The binder covers a patch of short strands and loops on a WSC domain-containing protein from Tremellales, where exposed tryptophans lie among polar and charged side chains. It is a 63-residue minibinder that meets this surface with a helix, three strands and their connecting loops.

Target sequence: MKASTLFVAAISAVGMVSASPVAENESTHQLEARETRSSQGWYSYGCYMDCYNGMNRFLPHVAYWNNPANDPDTCIAACQDAGYTYAGLQWGVQCFCGNSLNGSPPTASTDCFERCTGSADHAGAHCGGACRNNIWSAFEKPGH

Starting binder: QKEEVEKILRERKPEYAKYGIQADFDKELDTYFVFQEDGKTKIFDDADDILEFVEDLIEEKKQ

Here is the predicted structure of the unmutated complex.
């Protein structure tokens, strides 16, 4: 009786098909992280206070006070070109730059829904609000 | 009164921006404010006071 080995080998060969990696979970996580990036590769931080707690301007450099072409990519480009790592859109028309948050606290995201003046269709583009910076950074937001 | 002042502020926003001014209502702090490009900030409890202040400020900047 010489047939037992072939049966085991056949099952083992079929079961040795390389299992497709379960990298799908890792890929999904990486894709979600990319959804928060500007065209320059900057990260969205969300809505932050300005004119608060004795600090008149948390992002100290004024890239522009009144730009009819303002949108996130335009403000980010201005800050990046000036050598800064943080950009803040405010009041629809304004862009401020800095190299840290300087202790600016986060606030409700709805405070930054002012339409961007540079958006022909302002759906989805947010340019801060009254004393509110919609902040982007070259660096991913730290874990706190 | 408050509703009317906030409408006027919204309507005048392009003019204010030209003079280095942000003048608006902060709904979380429940205050009116003027924020200037040079970094000066002033807070108002009375809605009528902000309009007078900004009108005077613009007139000063025109000189």
């Amino acid at each position: 009786m010489k047939a037992s080995t072939l049966f085991v080998a056949a099952i083992s060969a079929v079961g040795m098909v390389s299992a497709s990696p379960v990298a799908e979970n890792e890929s999904t996580h990486q894709l979600e992280a990319r959804e928060t990036r500007s065209s320059q590769g900057w990260y969205s931080y969300g809505c932050y206070m300005d004119c608060y707690n004795g600090m008149n301007r948390f992002l100290p450099h004024v890239a522009y006070w009144n730009n009819p072409a303002n949108d996130p990519d335009t403000c980010i480009a201005a800050c990046q070109d000036a050598g800064y790592t943080y950009a803040g859109l405010q009041w629809g028309v304004q862009c401020f730059c800095g190299n840290s948050l300087n202790g600016s606290p986060p606030t409700a995201s709805t405070d930054c829904f002012e339409r961007c003046t540079g958006s022909a269709d302002h759906a989805g583009a947010h340019c801060g609000g009254a004393c509110r910076n919609n902040i982007w950074s070259a660096f991913e937001k730290p874990g706190h | 009164q408050k509703e009317e002042v906030e409408k006027i502020l919204r309507e005048r926003k392009p003019e204010y921006a030209k003079y280095g001014i942000q003048a608006d209502f902060d709904k979380e702090l429940d205050t009116y404010f003027v924020f200037q490009e040079d970094g000066k900030t002033k807070i108002f409890d009375d809605a009528d006071d902000i309009l007078e202040f900004v009108e005077d400020l613009i007139e000063e900047k025109k000189q």

All structures and outcomes here are computer predictions, not measurements. Each candidate is compared with the working design, the best so far, which changes only when mutations are carried forward. Residues named with numbers up to 41 are the binder's, and those from 49 upward are the target's.

## Candidate 1

Problem: What follows from I to F at position 21, in the first strand, and E to N at position 37, in a loop?

Solution: The candidate is predicted to bind much worse. F21 gains a backbone hydrogen bond to target Q94, but the shorter N37 loses contact with W65, and binder K13 loses its hydrogen bond to W91. These losses may outweigh the gains.

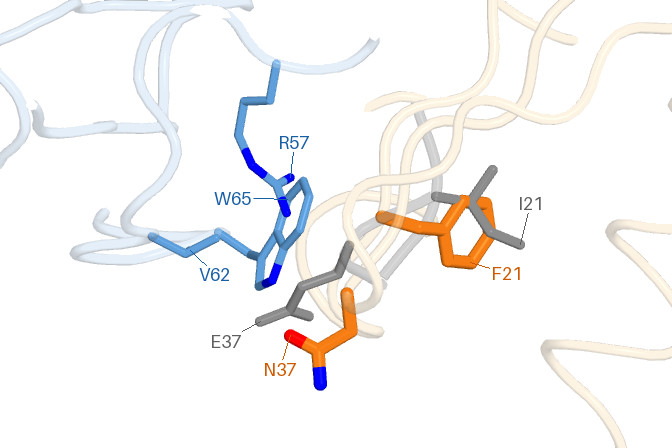
Mutations at 21 and 37 near target R57 and W65, with old side chains gray, new ones orange and target residues blue. Throughout, dashed lines are the polar contacts of just the one model drawn; the text counts only contacts that most of the models share.

## Candidate 2

Problem: What about Q to N at position 1, at the chain's start, and A to L at position 17, in the first helix?

Solution: The pair is predicted to be advantageous and is carried forward. Alanine touched only target N66, whereas leucine also reaches W91 and V93. Since position 1 makes no lasting contact, this added hydrophobic packing is the likelier cause.

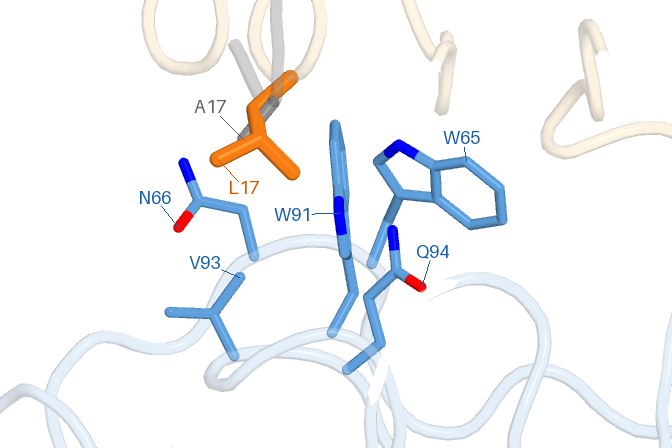
A to L at position 17, with target N66, W91 and V93.

## Candidate 3

Problem: How do Q to E at position 22 and F to K at position 35, both in strands, fare?

Solution: Predicted binding is worse. Glutamate lacks glutamine's hydrogen-bond donor, and the bonds to target Q90 and Q94 disappear. K35 forms a salt bridge with D50 but puts a positive charge beside R57, where the ring used to rest. Either mutation could be responsible.

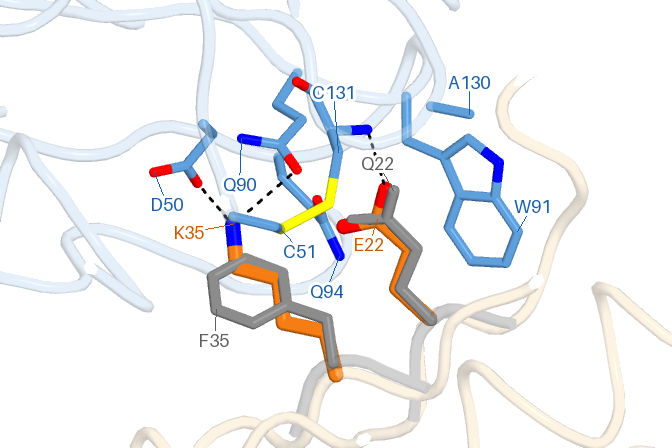
Mutations at 22 and 35, with target D50, Q90 and Q94.

## Candidate 4

Problem: What happens with F to I at position 35 and G to W at position 39, in the third strand?

Solution: This is predicted to be severely damaging, and the model cannot place the binder reliably. F35 lay against target D50, C51 and R57, while G39 only skimmed M55 and R57. Losing the flat ring or crowding the glycine site might explain it.

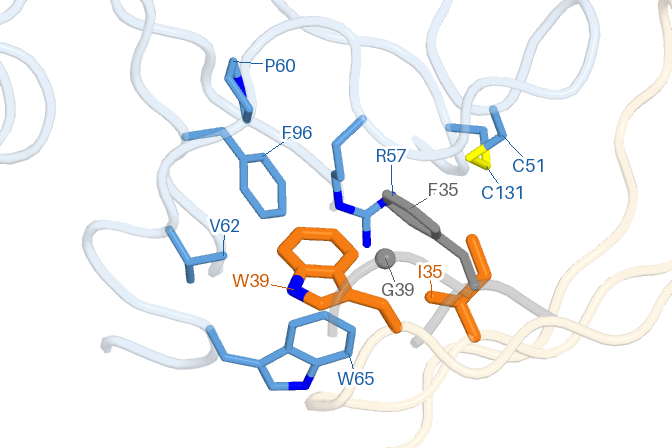
Mutations at 35 and 39, with target C51, R57 and W65.

## Candidate 5

Problem: What do L to E at position 17 and G to T at position 20, in the following loop, do?

Solution: They are predicted to weaken binding greatly. T20 now touches target W65, but binder Q22 no longer does. E17 still meets W91 and V93, and a charge probably suits these nonpolar neighbours poorly.

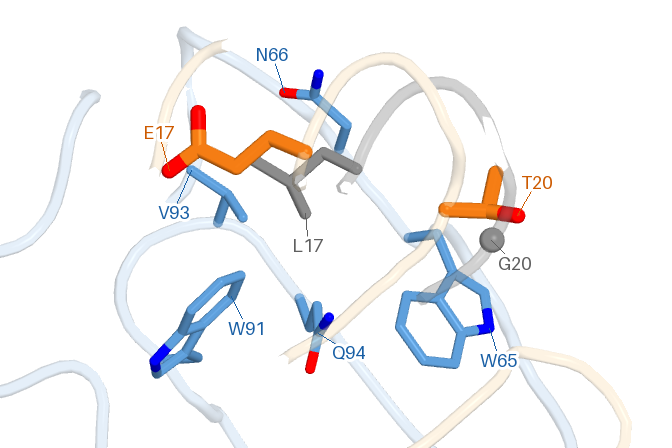
Mutations at 17 and 20, with target W65, W91 and V93.

## Candidate 6

Problem: Suppose we make L to A at position 17 and D to A at position 38, in a loop?

Solution: The candidate is predicted to bind far worse, with no trustworthy placement. Leucine's packing is removed, yet the starting design managed with alanine. That casts suspicion on losing D38, which hardly meets target R57 but may support the binder's turn.

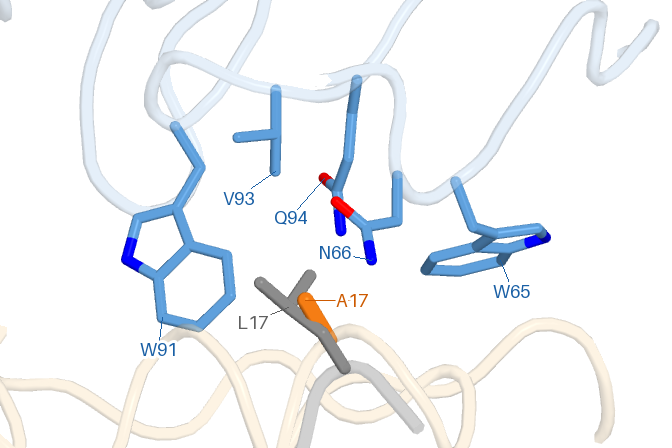
L to A at position 17, with target N66, W91 and V93.

## Candidate 7

Problem: What comes of E to K at position 28, in a loop, and T to V at position 41, in the third strand?

Solution: The candidate is predicted to bind better and becomes the working design. Position 28 gives up a hydrogen bond to target T107 and a salt bridge with R132, but no longer holds a negative charge near D111. V41 settles against C51, which threonine only brushed. Charge relief, nonpolar packing or both may help.

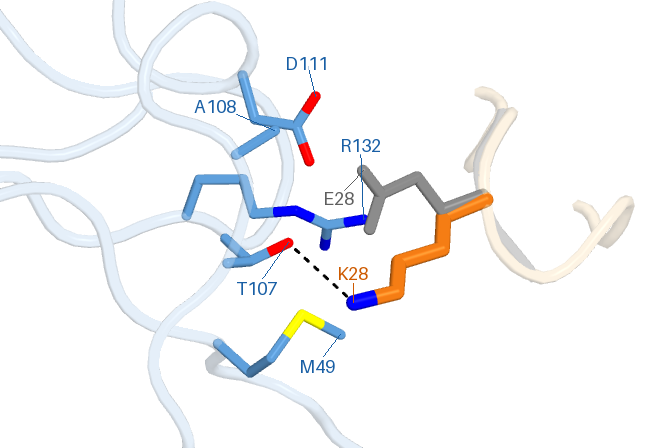
E to K at position 28, with target T107, D111 and R132.

## Candidate 8

Problem: How does the binder respond to A to Y at position 23, in the first strand, and G to Q at position 39?

Solution: The mutations are predicted to be highly damaging, leaving the binding arrangement uncertain. The original residues only grazed target W91 and R57, respectively. Both replacements are much larger, so lack of room is plausible.

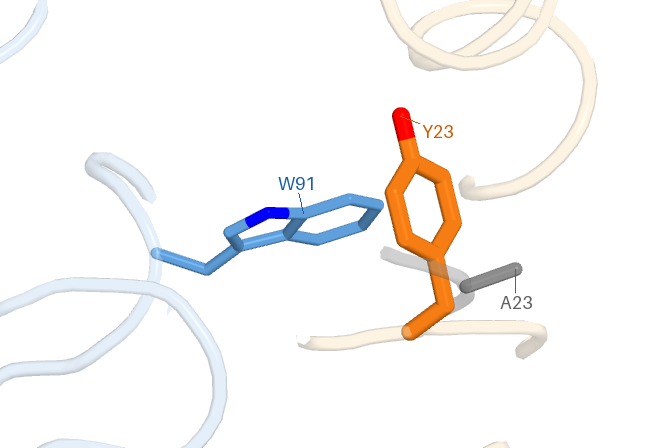
A to Y at position 23, laid onto the earlier design's pose beside target W91.

## Candidate 9

Problem: What about Q to M at position 22 and E to K at position 37?

Solution: The pair is predicted to bind worse. K37 preserves glutamate's contacts with target R57 and W65. Methionine packs broadly but loses the hydrogen bonds to Q90, Q94 and the C131 backbone, and binder D24 loses its bond to W91. Packing seems a poor substitute for these polar contacts.

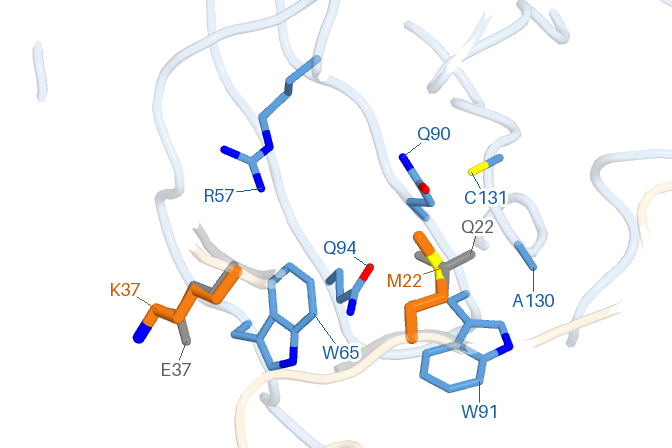
Mutations at 22 and 37, with target R57, Q90, Q94 and C131.

## Candidate 10

Problem: What follows from L to P at position 17 and D to N at position 26, in the first strand?

Solution: They are predicted to be damaging. Neutral N26 loses the salt bridge with target R132. Proline keeps leucine's partners but may distort the helix, where K13 loses its hydrogen bond to the W91 backbone.

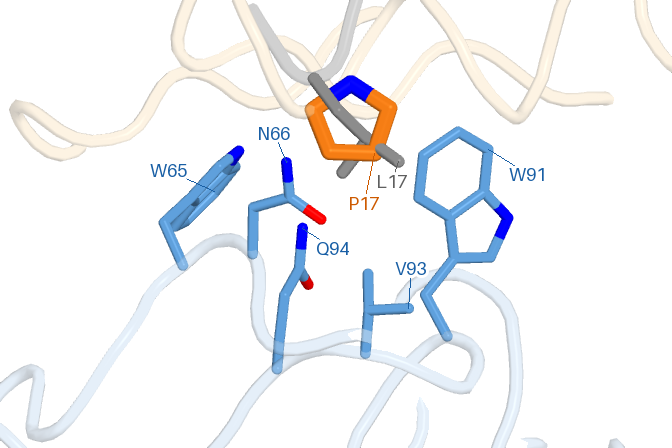
L to P at position 17, with target N66, W91 and V93.

## Candidate 11

Problem: How do G to Y at position 20 and Q to H at position 22 fare?

Solution: Predicted binding falls sharply, and no dependable complex emerges. Tyrosine may crowd the loop near target W65, and histidine's rigid ring may be unable to reproduce glutamine's hydrogen bonds.

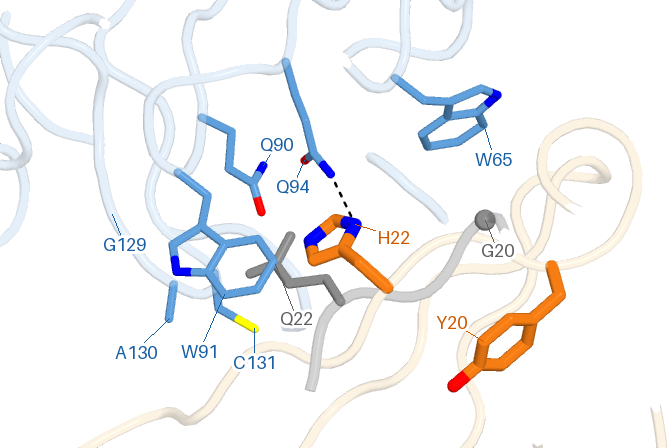
Mutations at 20 and 22, with target W65, Q90 and Q94.

## Candidate 12

Problem: What happens with K to Y at position 13, in the first helix, and D to W at position 38?

Solution: The candidate is predicted to bind much worse and cannot be positioned with confidence. K13 touched target W91, hydrogen-bonded to its backbone and formed a salt bridge with E114. Tyrosine cannot supply that charge, though replacing D38 is again a suspect.

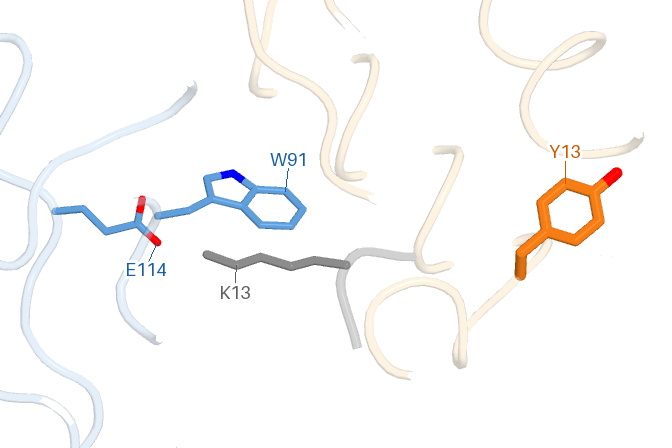
K to Y at position 13, laid onto the earlier design's pose near target W91 and E114.

## Candidate 13

Problem: What do G to D at position 20 and D to N at position 26 do?

Solution: They are predicted to be tolerated, with no clear gain, and are not kept. D20, like glycine, scarcely meets target W65. N26 trades the R132 salt bridge for a hydrogen bond to D111. The bridge thus looks dispensable, pointing to proline as the trouble in candidate 10.

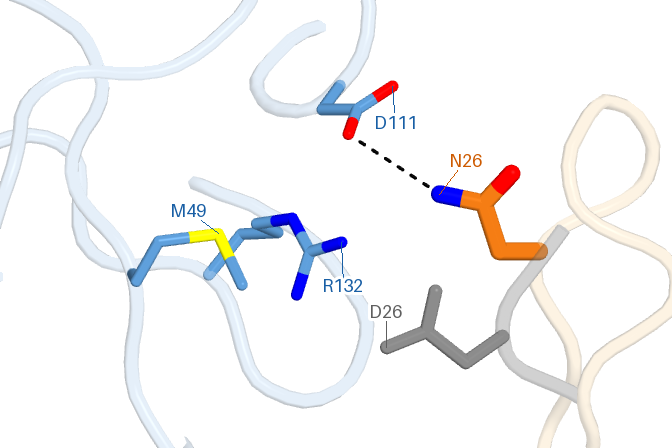
D to N at position 26, with target D111 and R132.

## Candidate 14

Problem: Suppose the first strand takes A to T at position 23 and D to M at position 24?

Solution: This is predicted to be very damaging, and the binder's placement becomes unreliable. D24 hydrogen-bonded to target W91 and lay against A130. Methionine is a poor partner for that bond, although added bulk at position 23 could also matter.

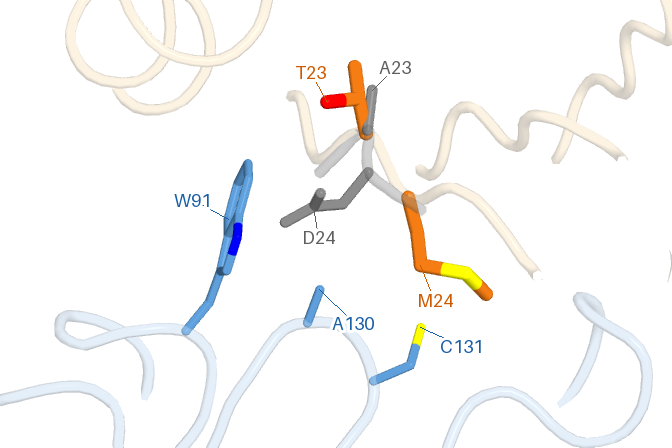
Mutations at 23 and 24, with target W91 and A130.

## Candidate 15

Problem: What comes of K to N at position 13 and F to Y at position 35?

Solution: The candidate is predicted to bind worse. Y35 keeps the ring's contacts and adds hydrogen bonds to target D50, N56 and R57. N13 still touches W91 but loses the bond to its backbone and the E114 salt bridge, which is the likelier cost.

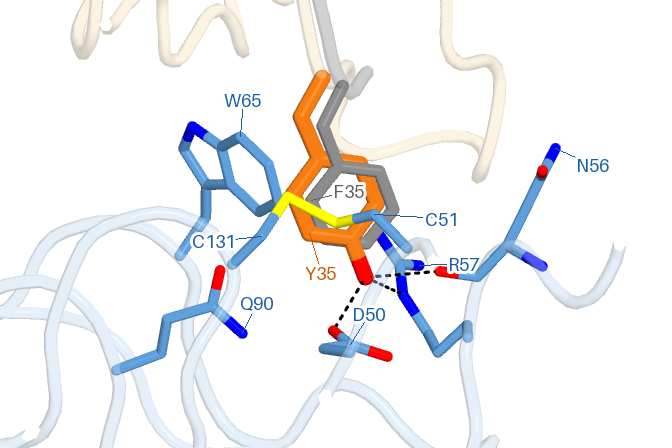
F to Y at position 35, with target D50, N56 and R57.

## Candidate 16

Problem: What about K to P at position 28 and L to F at position 29, in the same loop?

Solution: Predicted binding is about unchanged, so the working design stays. Proline, like lysine, makes little contact, while F29 keeps target Y52 and adds M49. This loop appears fairly permissive.

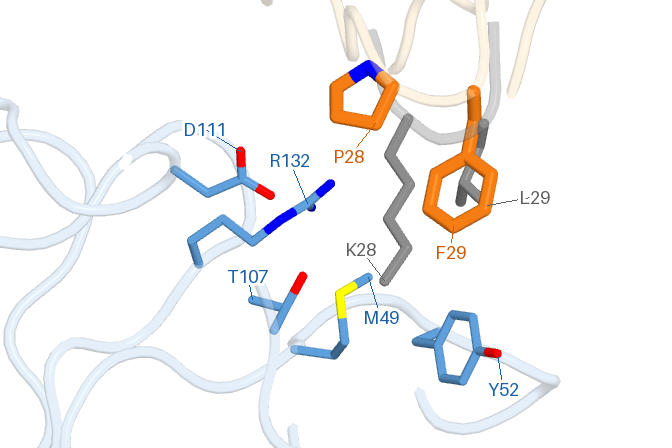
Mutations at 28 and 29, with target M49 and Y52.

## Candidate 17

Problem: How do G to R at position 20 and V to K at position 41 fare?

Solution: They are predicted to be strongly damaging. Yet R20 gains contact with target W65, and K41 still touches C51 while adding a hydrogen bond to its backbone. The contacts do not explain the decline.

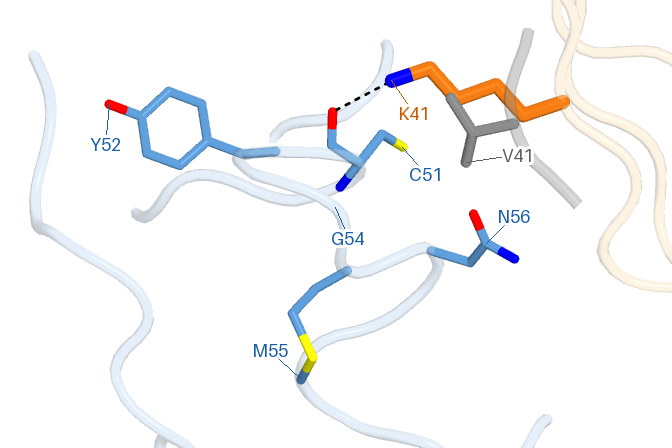
V to K at position 41, with target C51 and N56.

## Candidate 18

Problem: What follows from F to Q at position 25, in the first strand, and G to A at position 39?

Solution: The pair is predicted to bind worse. Both positions remain marginal to target A130 and R57, respectively, so contacts offer no explanation. The binder's own fold may need the ring or glycine's flexibility.

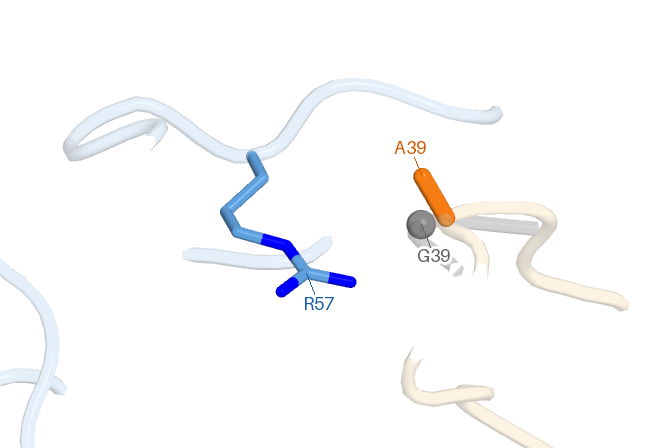
G to A at position 39, with target R57.

## Candidate 19

Problem: What happens with E to I at position 6, in the first helix, and F to N at position 33, in the second strand?

Solution: The mutations are predicted to be advantageous and are carried forward. Position 6 stays out of contact, and N33 gives up the ring's packing against target A130 and C131. Meanwhile binder Q22 reaches A130, and F35 and G39 engage N56. The smaller side chain may let its neighbours settle, but neither mutation is tested alone.

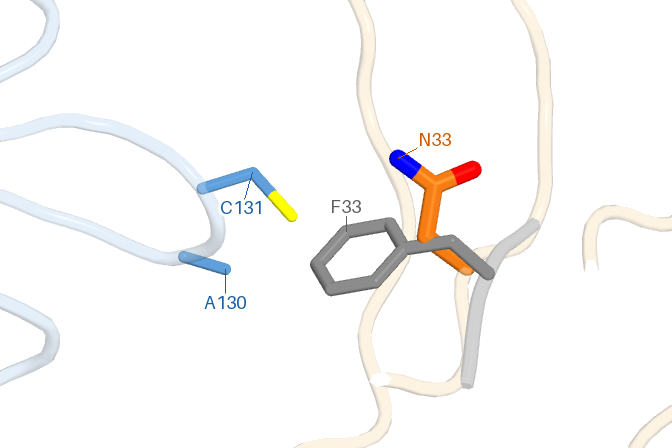
F to N at position 33, with target A130 and C131.

## What the predictions favor

Candidate 19 is the best overall, combining N1, I6, L17, K28, N33 and V41. It is predicted to bind far better than the start, with a confidently modelled interface.

Final binder: NKEEVIKILRERKPEYLKYGIQADFDKKLDTYNVFQEDGKVKIFDDADDILEFVEDLIEEKKQ

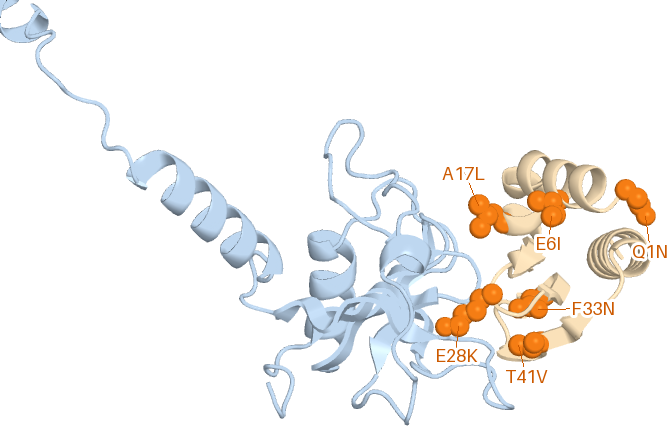
The final complex, with the target pale blue, the binder pale orange and side chains that differ from the start as orange spheres.

Because the mutations come in pairs, preferences at single positions are inferences. Around target W91, the predictions favor a long positive side chain at binder position 13 to reach E114, leucine at 17 to cover W91 and V93, and a hydrogen-bond acceptor at 24. Glutamine at 22 supplies the amide that links Q90, Q94 and the C131 backbone.

Beside target C51, R57 and W65, they favor an aromatic ring at 35 and a small nonpolar residue at 41, with the binder's backbone at 36, 37 and 39 bonding to R57 and N56. Positions 26, 28 and 29 allow more variety, and 33 needs no ring.

The predictions argue against charge or proline at 17, bulk at 20 and 23, and replacing Q22, D38 or G39. Extra contacts are seldom favored when they come at the expense of the hydrogen bonds around target W91.